Side-chain substitutions in a minibinder for ectoine synthase

The target was a bacterial ectoine synthase, and the binder a 79-residue miniprotein. All structures were computed, and each verdict on binding is a prediction from the modelled interface, not a measurement.

Target sequence: MEAFTIFQQIDNGAVHYKDHSDSLPGIKWMKHPSFHGIHLKHMIRGKDTGHIFSSHLVKIGPGCCLEMHCHENHLELHEVIEGDGFCQLIENRFDYRPGKMAVIPEKESHLVQAGGNGLILLAKFFPAML

Starting binder: MSEEELIEKAIPMKLTREEAKRFLKGVKSEPGLDVSIKKVKPKDKKKFESSYLVKRGKFYFLVEVYKNEKDFNPTPKLV

Predicted starting complex, target first:
């Protein structure tokens, strides 16, 4: 465990813009207001992109579930960075492991279940969620 | 593992009637014998009209079907 993981490189890095940068260690992790064992870091917000998109780190603890929900007006992209689990839609299931990508249409109900190693993913929203 | 223990550990799925119909149809159509659906008593009869303990492979889901679709919260304020 001597090398930095991709998650650590992201979480300890920065977001670079044309005329400034935002340091990511200075951005606070917050607990998900609804679901146990889930933490969010809001790295890129609507105000930073003209509301075109937002980007968030999502950390799901071992065995924890981001329970069934949907987003009425946002296309969502998942990019799995670390861990294992799956995403359950109503009719489909996507097994999650590092490198998996999934596009979730607006209004499409889904949950994300972490396995024994937990899950870390990027969630991007179009247009911006925050 | 007892039924009560399975219900406690099952992955929660709170769905509208239409979503539950679609999900259960998919489970019933799964090839092989590693699926089951058992109707169980809803934990909260004020909120849910029906509840199912669903086995799909190695995973158990507790499907709870809203009485009133307006109680479904499709949009959490965060991710």

The starting design met the target with four segments. In its first strand, Ile11 lay against target Phe86, Leu111 and Gln113, Lys14 paired with target Glu67, and Met13 and Leu15 touched target Met68. Its second helix gathered Glu19, Arg22 and Phe23 around target Ile90. From its fourth strand, Phe59 and Phe61 rested on target Phe86. Its C-terminal loop ran past target Cys70 and ended with Val79 among target Leu40, His56 and Phe125. Each variant was built from and compared with the best design so far, called the reference, which at first was this one.

1. With Ile11 to Lys and Glu19 to Thr, the modelled interface deteriorated sharply. No reliable pose emerged, so the new contacts were unknown. Lysine may have been ill suited to the largely nonpolar site by target Phe86 and Leu111, although Glu19's contacts with target Ile90 and Ser109 were also at stake.

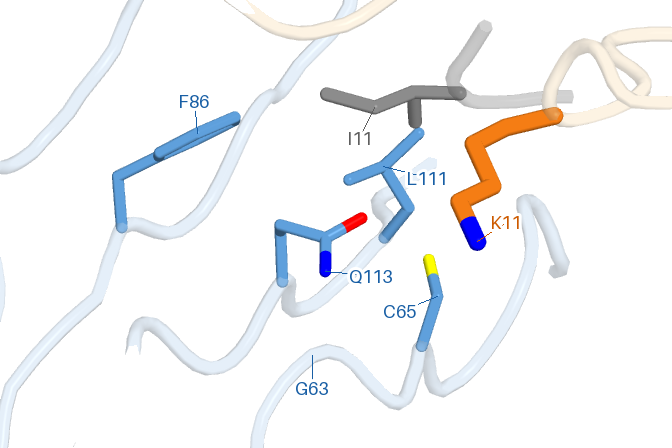
Ile11 to Lys near target Phe86, Leu111 and Gln113, with the old side chain gray, the new one orange and target residues blue. Here and below, any dashes link polar atoms that lie close in one sampled model; some don't hold up in repeat predictions, and the text doesn't count them.

2. The variant carrying Lys14 to Asn and Arg22 to Asp was far inferior by the score and could not be placed with confidence. The original residues had formed salt bridges with target Glu67 and Glu91, respectively. Removing both positive charges, and adding a negative one near Glu91, probably spoiled the electrostatic match.

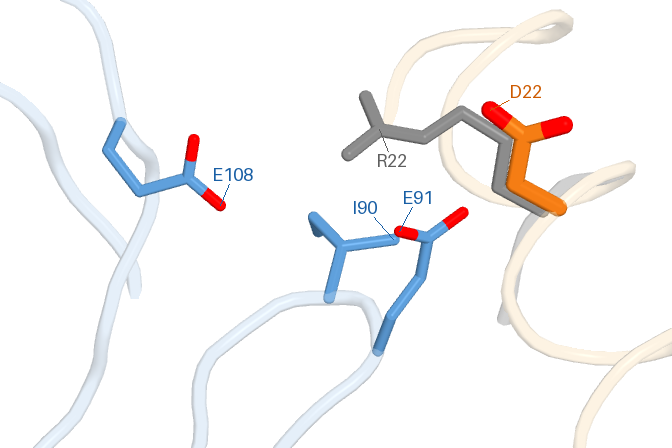
Arg22 to Asp, with the variant laid onto the earlier pose beside target Ile90, Glu91 and Glu108.

3. Ile11 to Val together with Gly26 to Ser improved the modelled interface. The shorter valine kept target Leu111 and Gln113 but not Phe86, while neighboring Pro12 gained target Cys65 and Pro74 eased away from target Cys70. Ser26 touched target Glu91, where glycine had made no steady contact. Either substitution could have been responsible, and both were carried into the new reference.

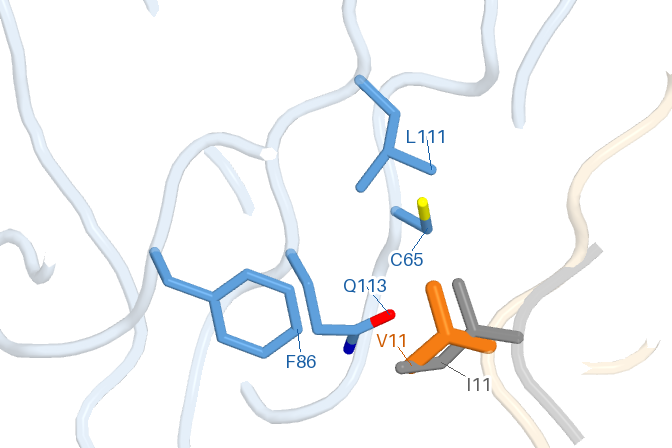
Ile11 to Val among target Cys65, Phe86, Leu111 and Gln113.

4. Substituting Arg22 to Ser and Ser26 to Ala caused a large deterioration in the modelled interface. In the reference, Arg22 lay along target Ile90 and formed salt bridges with target Glu91 and Glu108; serine only grazed Ile90 and Glu91. Because Ala26 still touched Glu91, the loss of the long, charged arginine was the likelier cause.

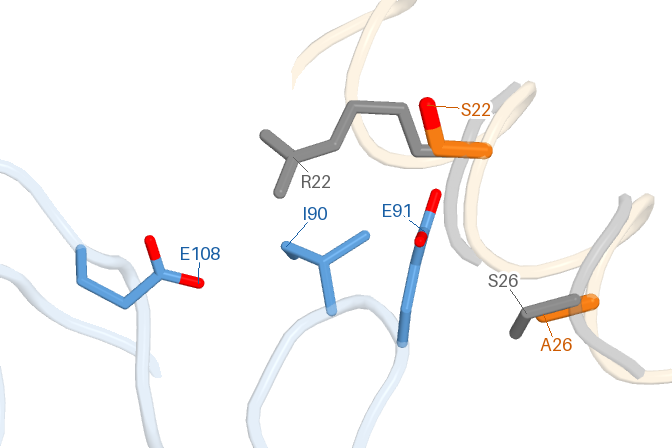
Arg22 to Ser and Ser26 to Ala beside target Ile90, Glu91 and Glu108.

5. Glu19 to Gln with Thr75 to Ile left the score about level, and the reference stood. Glutamine preserved the contact with target Ile90 and the hydrogen bond to target Ser109, suggesting that the charge was dispensable. Position 75 traded faint contacts with target Cys70 and His71 for equally faint ones with target His32, Ser34 and Phe35. The Met13 contact with target Met68 and the Arg22 bridge to target Glu108 lapsed without evident cost.

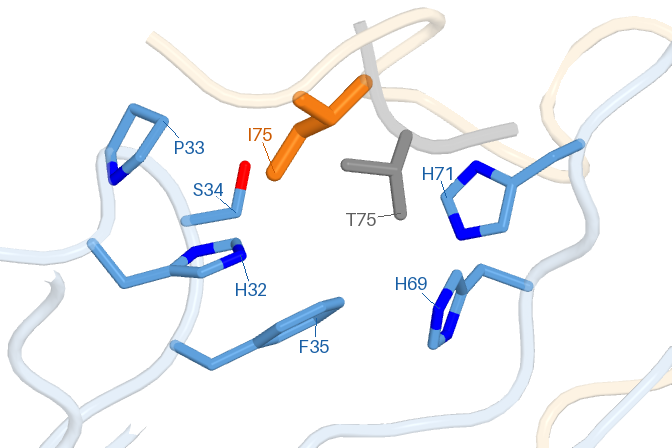
Thr75 to Ile near target His32, Ser34, Phe35 and His71.

6. After Glu19 to Arg and Phe59 to Ile, the modelled interface was essentially unchanged, and neither was kept. Despite the reversed charge, Arg19 still met target Ile90 and hydrogen-bonded to target Ser109. Ile59 retained target Phe86 and Arg93, so a branched aliphatic side chain could apparently stand in for the ring.

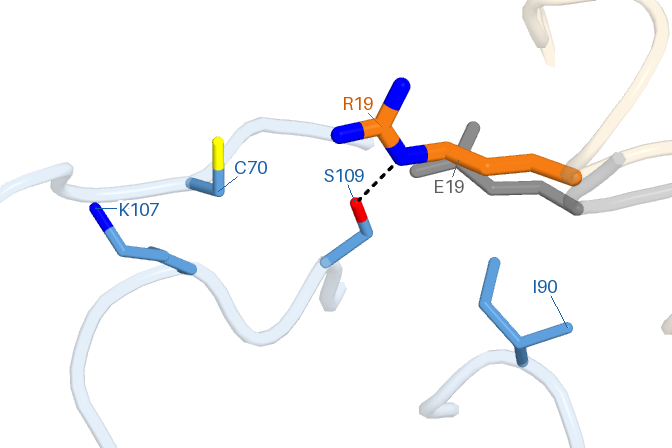
Glu19 to Arg near target Ile90, Lys107 and Ser109.

7. Phe23 to Leu and Pro74 to Gly made no clear difference to the score and were not adopted. Leucine covered target Ile90 as phenylalanine had, consistent with a simple hydrophobic contact. Pro74 had only skimmed target Cys70 and had little to lose. A new hydrogen bond from Arg56 to the backbone of target Glu91 brought no evident gain.

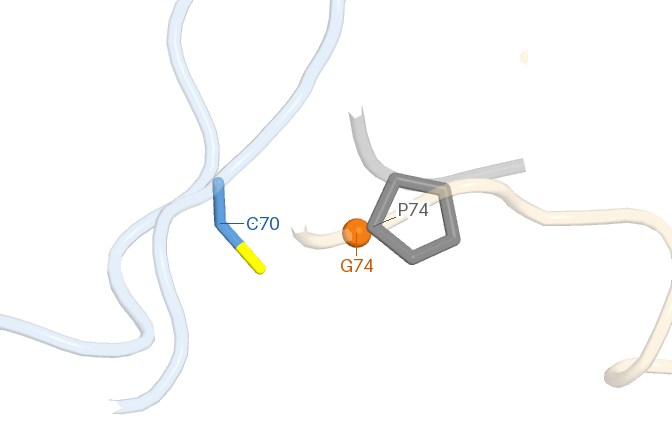
Pro74 to Gly beside target Cys70.

8. The modelled interface deteriorated severely with Leu15 to Asn and Arg22 to Gly, and no dependable pose was found. Asparagine put a polar group where leucine had met target Met68. Glycine removed the side chain that had engaged target Ile90, Glu91 and Glu108, and may also have loosened the helix. The two effects could not be separated.

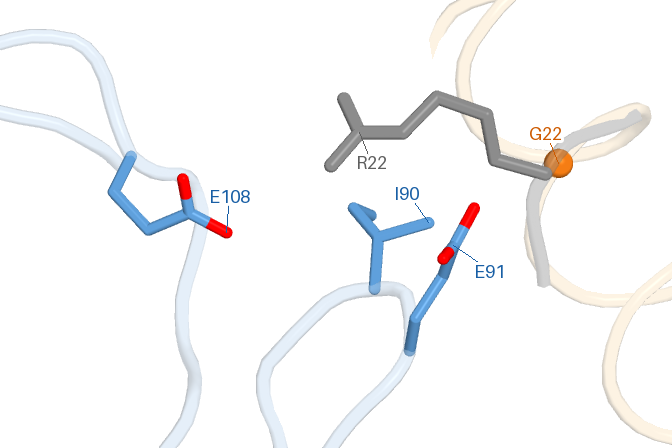
Arg22 to Gly near target Ile90, Glu91 and Glu108.

9. Combining Met13 to Tyr with Ser26 to Arg gave a markedly inferior score. The binder took up a different pose. Where methionine had touched target Met68 and Gln88, tyrosine lay against target Gly46, Lys47 and Leu130 and hydrogen-bonded to target His51 and the Gly46 backbone. Arg26 paired with target Asp48. These contacts evidently did not make up for the original site.

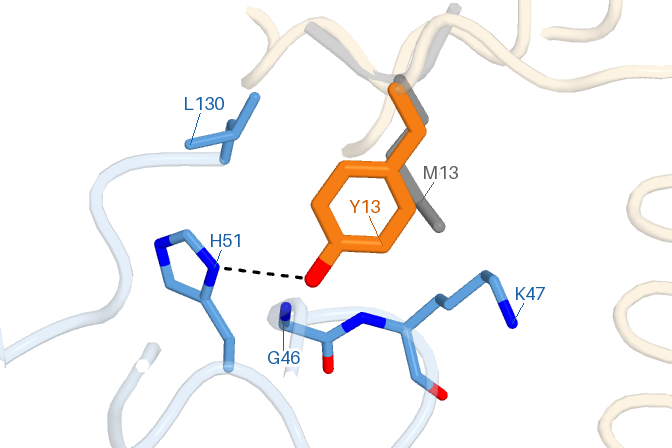
Met13 to Tyr near target Gly46, Lys47, His51 and Leu130, with the earlier binder laid onto the variant's pose.

10. Ser26 to Arg, now with Phe61 to Val, was inferior by the score. Arg26 stayed against target Glu91 and hydrogen-bonded to its backbone, so arginine alone did not force the relocation seen in variant 9. Val61 lost the ring's contacts with target Phe86 and Gln88, the more plausible source of the decline.

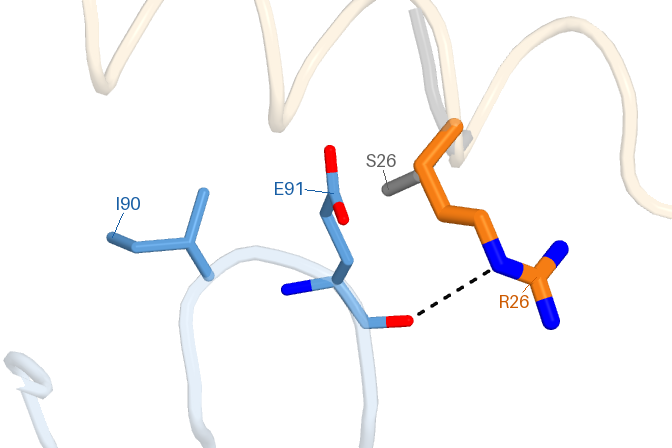
Ser26 to Arg beside target Ile90 and Glu91.

11. When Leu15 to Phe was joined with Phe61 to Gly, the modelled interface deteriorated greatly. Phe15 still touched target Met68, but glycine left target Phe86 and Gln88 without their partner at position 61, and Pro12 lost target Cys65. The missing ring was a reasonable suspect, though the added bulk at position 15 may have contributed.

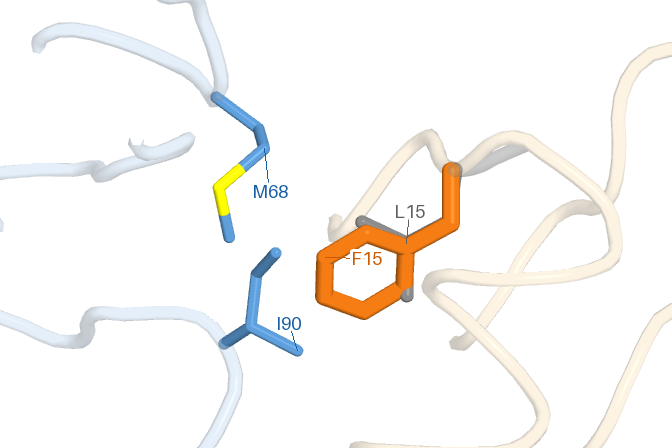
Leu15 to Phe near target Met68 and Ile90.

12. Leu15 to Phe with Phe61 to Tyr also scored far below the reference. Tyrosine hydrogen-bonded to target Gln88 and Arg93 but no longer rested on target Phe86, and Val11 lost target Gln113. Valine, glycine and tyrosine at position 61 had all forfeited Phe86, suggesting that this packing mattered more than added polar bonds. Phe15, again against target Met68, remained a possible cause as well.

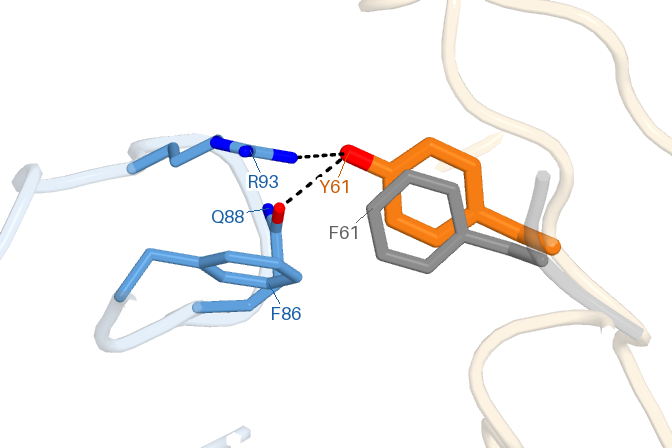
Phe61 to Tyr beside target Phe86, Gln88 and Arg93.

13. A large deterioration in the modelled interface followed Lys14 to Trp and Phe59 to Met. Tryptophan lay against target Glu67 but could not form lysine's salt bridge. Methionine kept target Phe86 while losing target Arg93, which both phenylalanine and isoleucine had reached. The C-terminal loop also exchanged several contacts, so the cause was hard to localize.

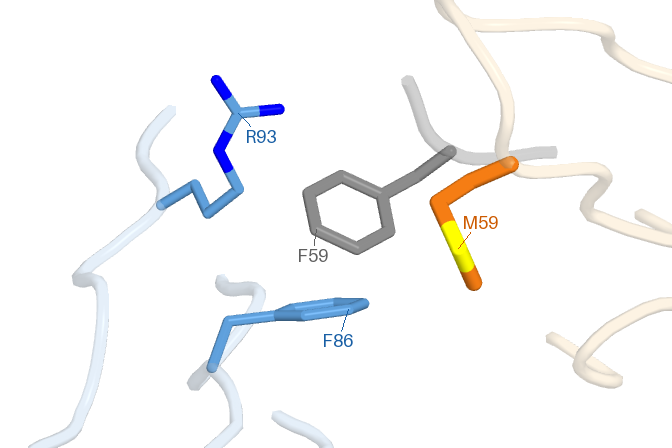
Phe59 to Met beside target Phe86 and Arg93.

14. Val11 to Leu and Phe23 to Met produced a much inferior score. Leucine added target Phe86 and Gln88 to valine's contacts, and methionine stayed on target Ile90. However, Pro12 lost target Cys65 and Glu67, and Phe59 lost target Phe86. Leucine's different shape may have gained contacts at the expense of its neighbors.

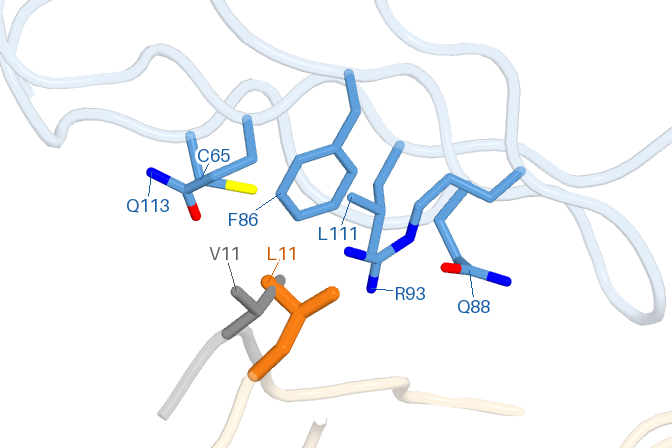
Val11 to Leu among target Phe86, Gln88, Leu111 and Gln113.

15. With Val11 to Gln and Phe23 to Tyr, the modelled interface deteriorated steeply. Glutamine left target Leu111 and Gln113 for target Cys65 and a hydrogen bond to the backbone of target Gly63, and the Lys14 bridge to target Glu67 disappeared. Tyr23 kept target Ile90 and added target Gln88, so the disturbed first strand seemed the likelier explanation.

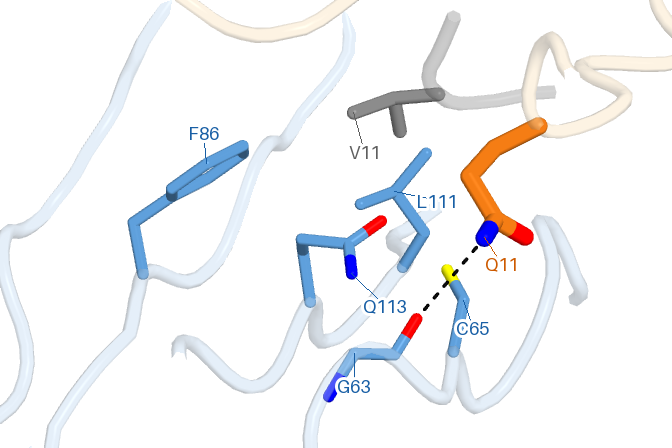
Gln in place of Val11, near target Gly63, Cys65, Leu111 and Gln113.

16. The pair Lys14 to Ser and Phe23 to Trp was far inferior by the score. Serine gave up the salt bridge to target Glu67 and merely brushed target Met68, whereas tryptophan stayed on target Ile90. The lost charge fitted the earlier results at position 14, although a cost from the larger ring could not be excluded.

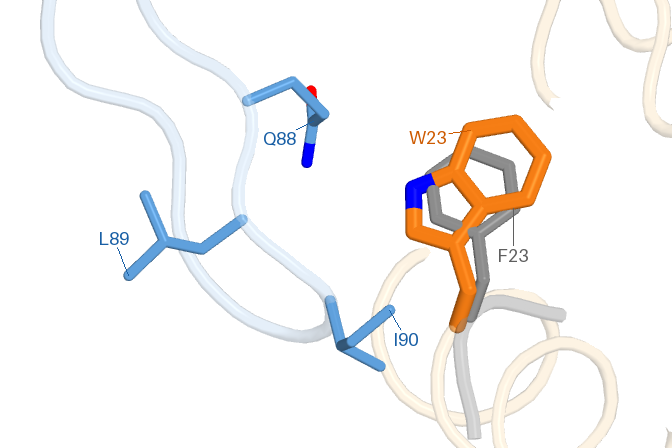
Phe23 to Trp beside target Gln88, Leu89 and Ile90.

17. Glu19 to Leu with Lys21 to Glu was superior by the score. Leucine gave up the hydrogen bond to target Ser109 but offered target Ile90 a wholly nonpolar partner, a plausible advantage. Position 21 made no steady contact before or after, though an indirect effect was possible. In the binder's loop, Phe72 gained target Met68, and Asn73 met target His69 and hydrogen-bonded to the backbone of target Cys70. Both substitutions entered the reference.

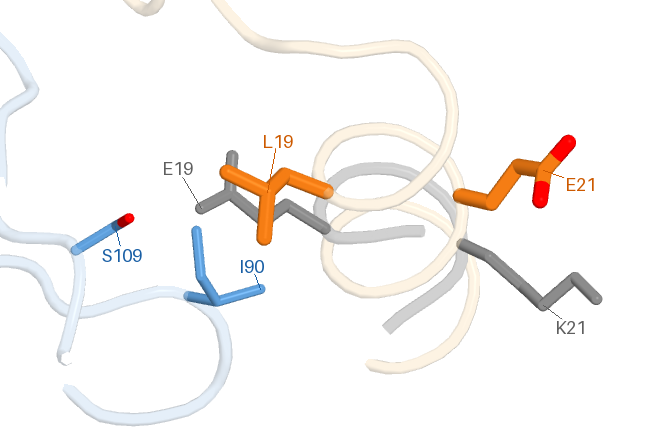
Glu19 to Leu and Lys21 to Glu, shown with target Ile90 and Ser109.

18. Val40 to Ile and Glu69 to Pro left the modelled interface much as it was and were not retained. Both lay in binder loops and had no lasting contact with the target in either form, which probably explained the indifference.

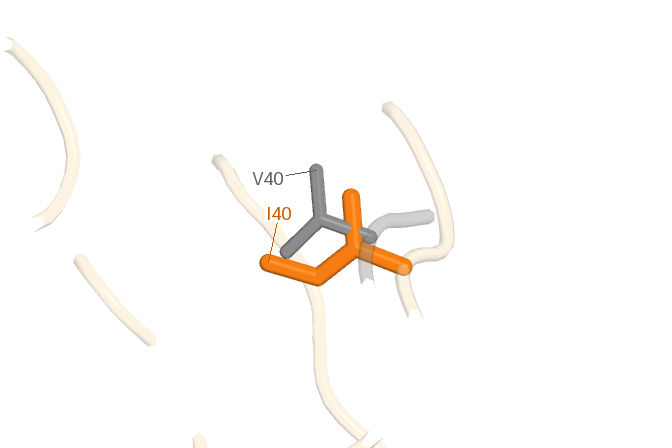
Val40 to Ile, with no target residue close enough to be drawn.

19. Val11 to Leu with Phe23 to Asn made the modelled interface deteriorate heavily. Valine, which in this reference also reached target Phe86, gave way to a leucine that lost target Leu111. Asparagine replaced the packing on target Ile90 with a hydrogen bond to its backbone. The first strand's contacts shifted too: Pro12 lost target Cys65, Lys14 its bridge to target Glu67, and Leu15 moved from target Met68 to Ile90. Either substitution could have been responsible.

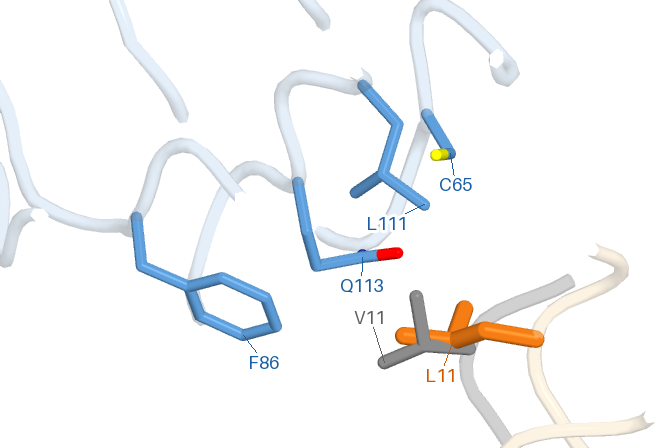
Val11 to Leu near target Cys65, Phe86, Leu111 and Gln113.

The best design overall was variant 17, which differed from the start by Val11, Leu19, Glu21 and Ser26. Its interface was confidently predicted and superior to the original by the score.

Final binder: MSEEELIEKAVPMKLTRELAERFLKSVKSEPGLDVSIKKVKPKDKKKFESSYLVKRGKFYFLVEVYKNEKDFNPTPKLV

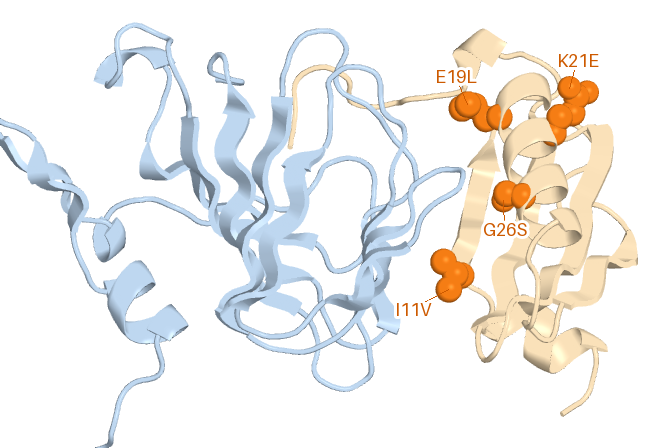
The final complex, with the target pale blue, the binder pale orange and the side chains that differ from the start as orange spheres.

Because substitutions came in pairs, the preferences of this target remained inferences. The predictions favored hydrophobic packing flanked by positive charges. Around target Phe86 and Leu111, they favored a compact β-branched residue at binder position 11, phenylalanine at 61, and phenylalanine or isoleucine at 59. Target Ile90 was best served by leucine at 19 and phenylalanine or leucine at 23, and target Met68 by leucine at 15. Lys14 and Arg22 supplied the charges for target Glu67 and Glu91, with a small serine at 26 alongside. Val79 remained against target Leu40, His56 and Phe125, but was never varied.

The predictions argued against removing either positive charge, placing leucine or a long polar side chain at 11, enlarging 13 or 15 to an aromatic ring, and trading the packing of Phe61 for a smaller residue or for hydrogen bonds.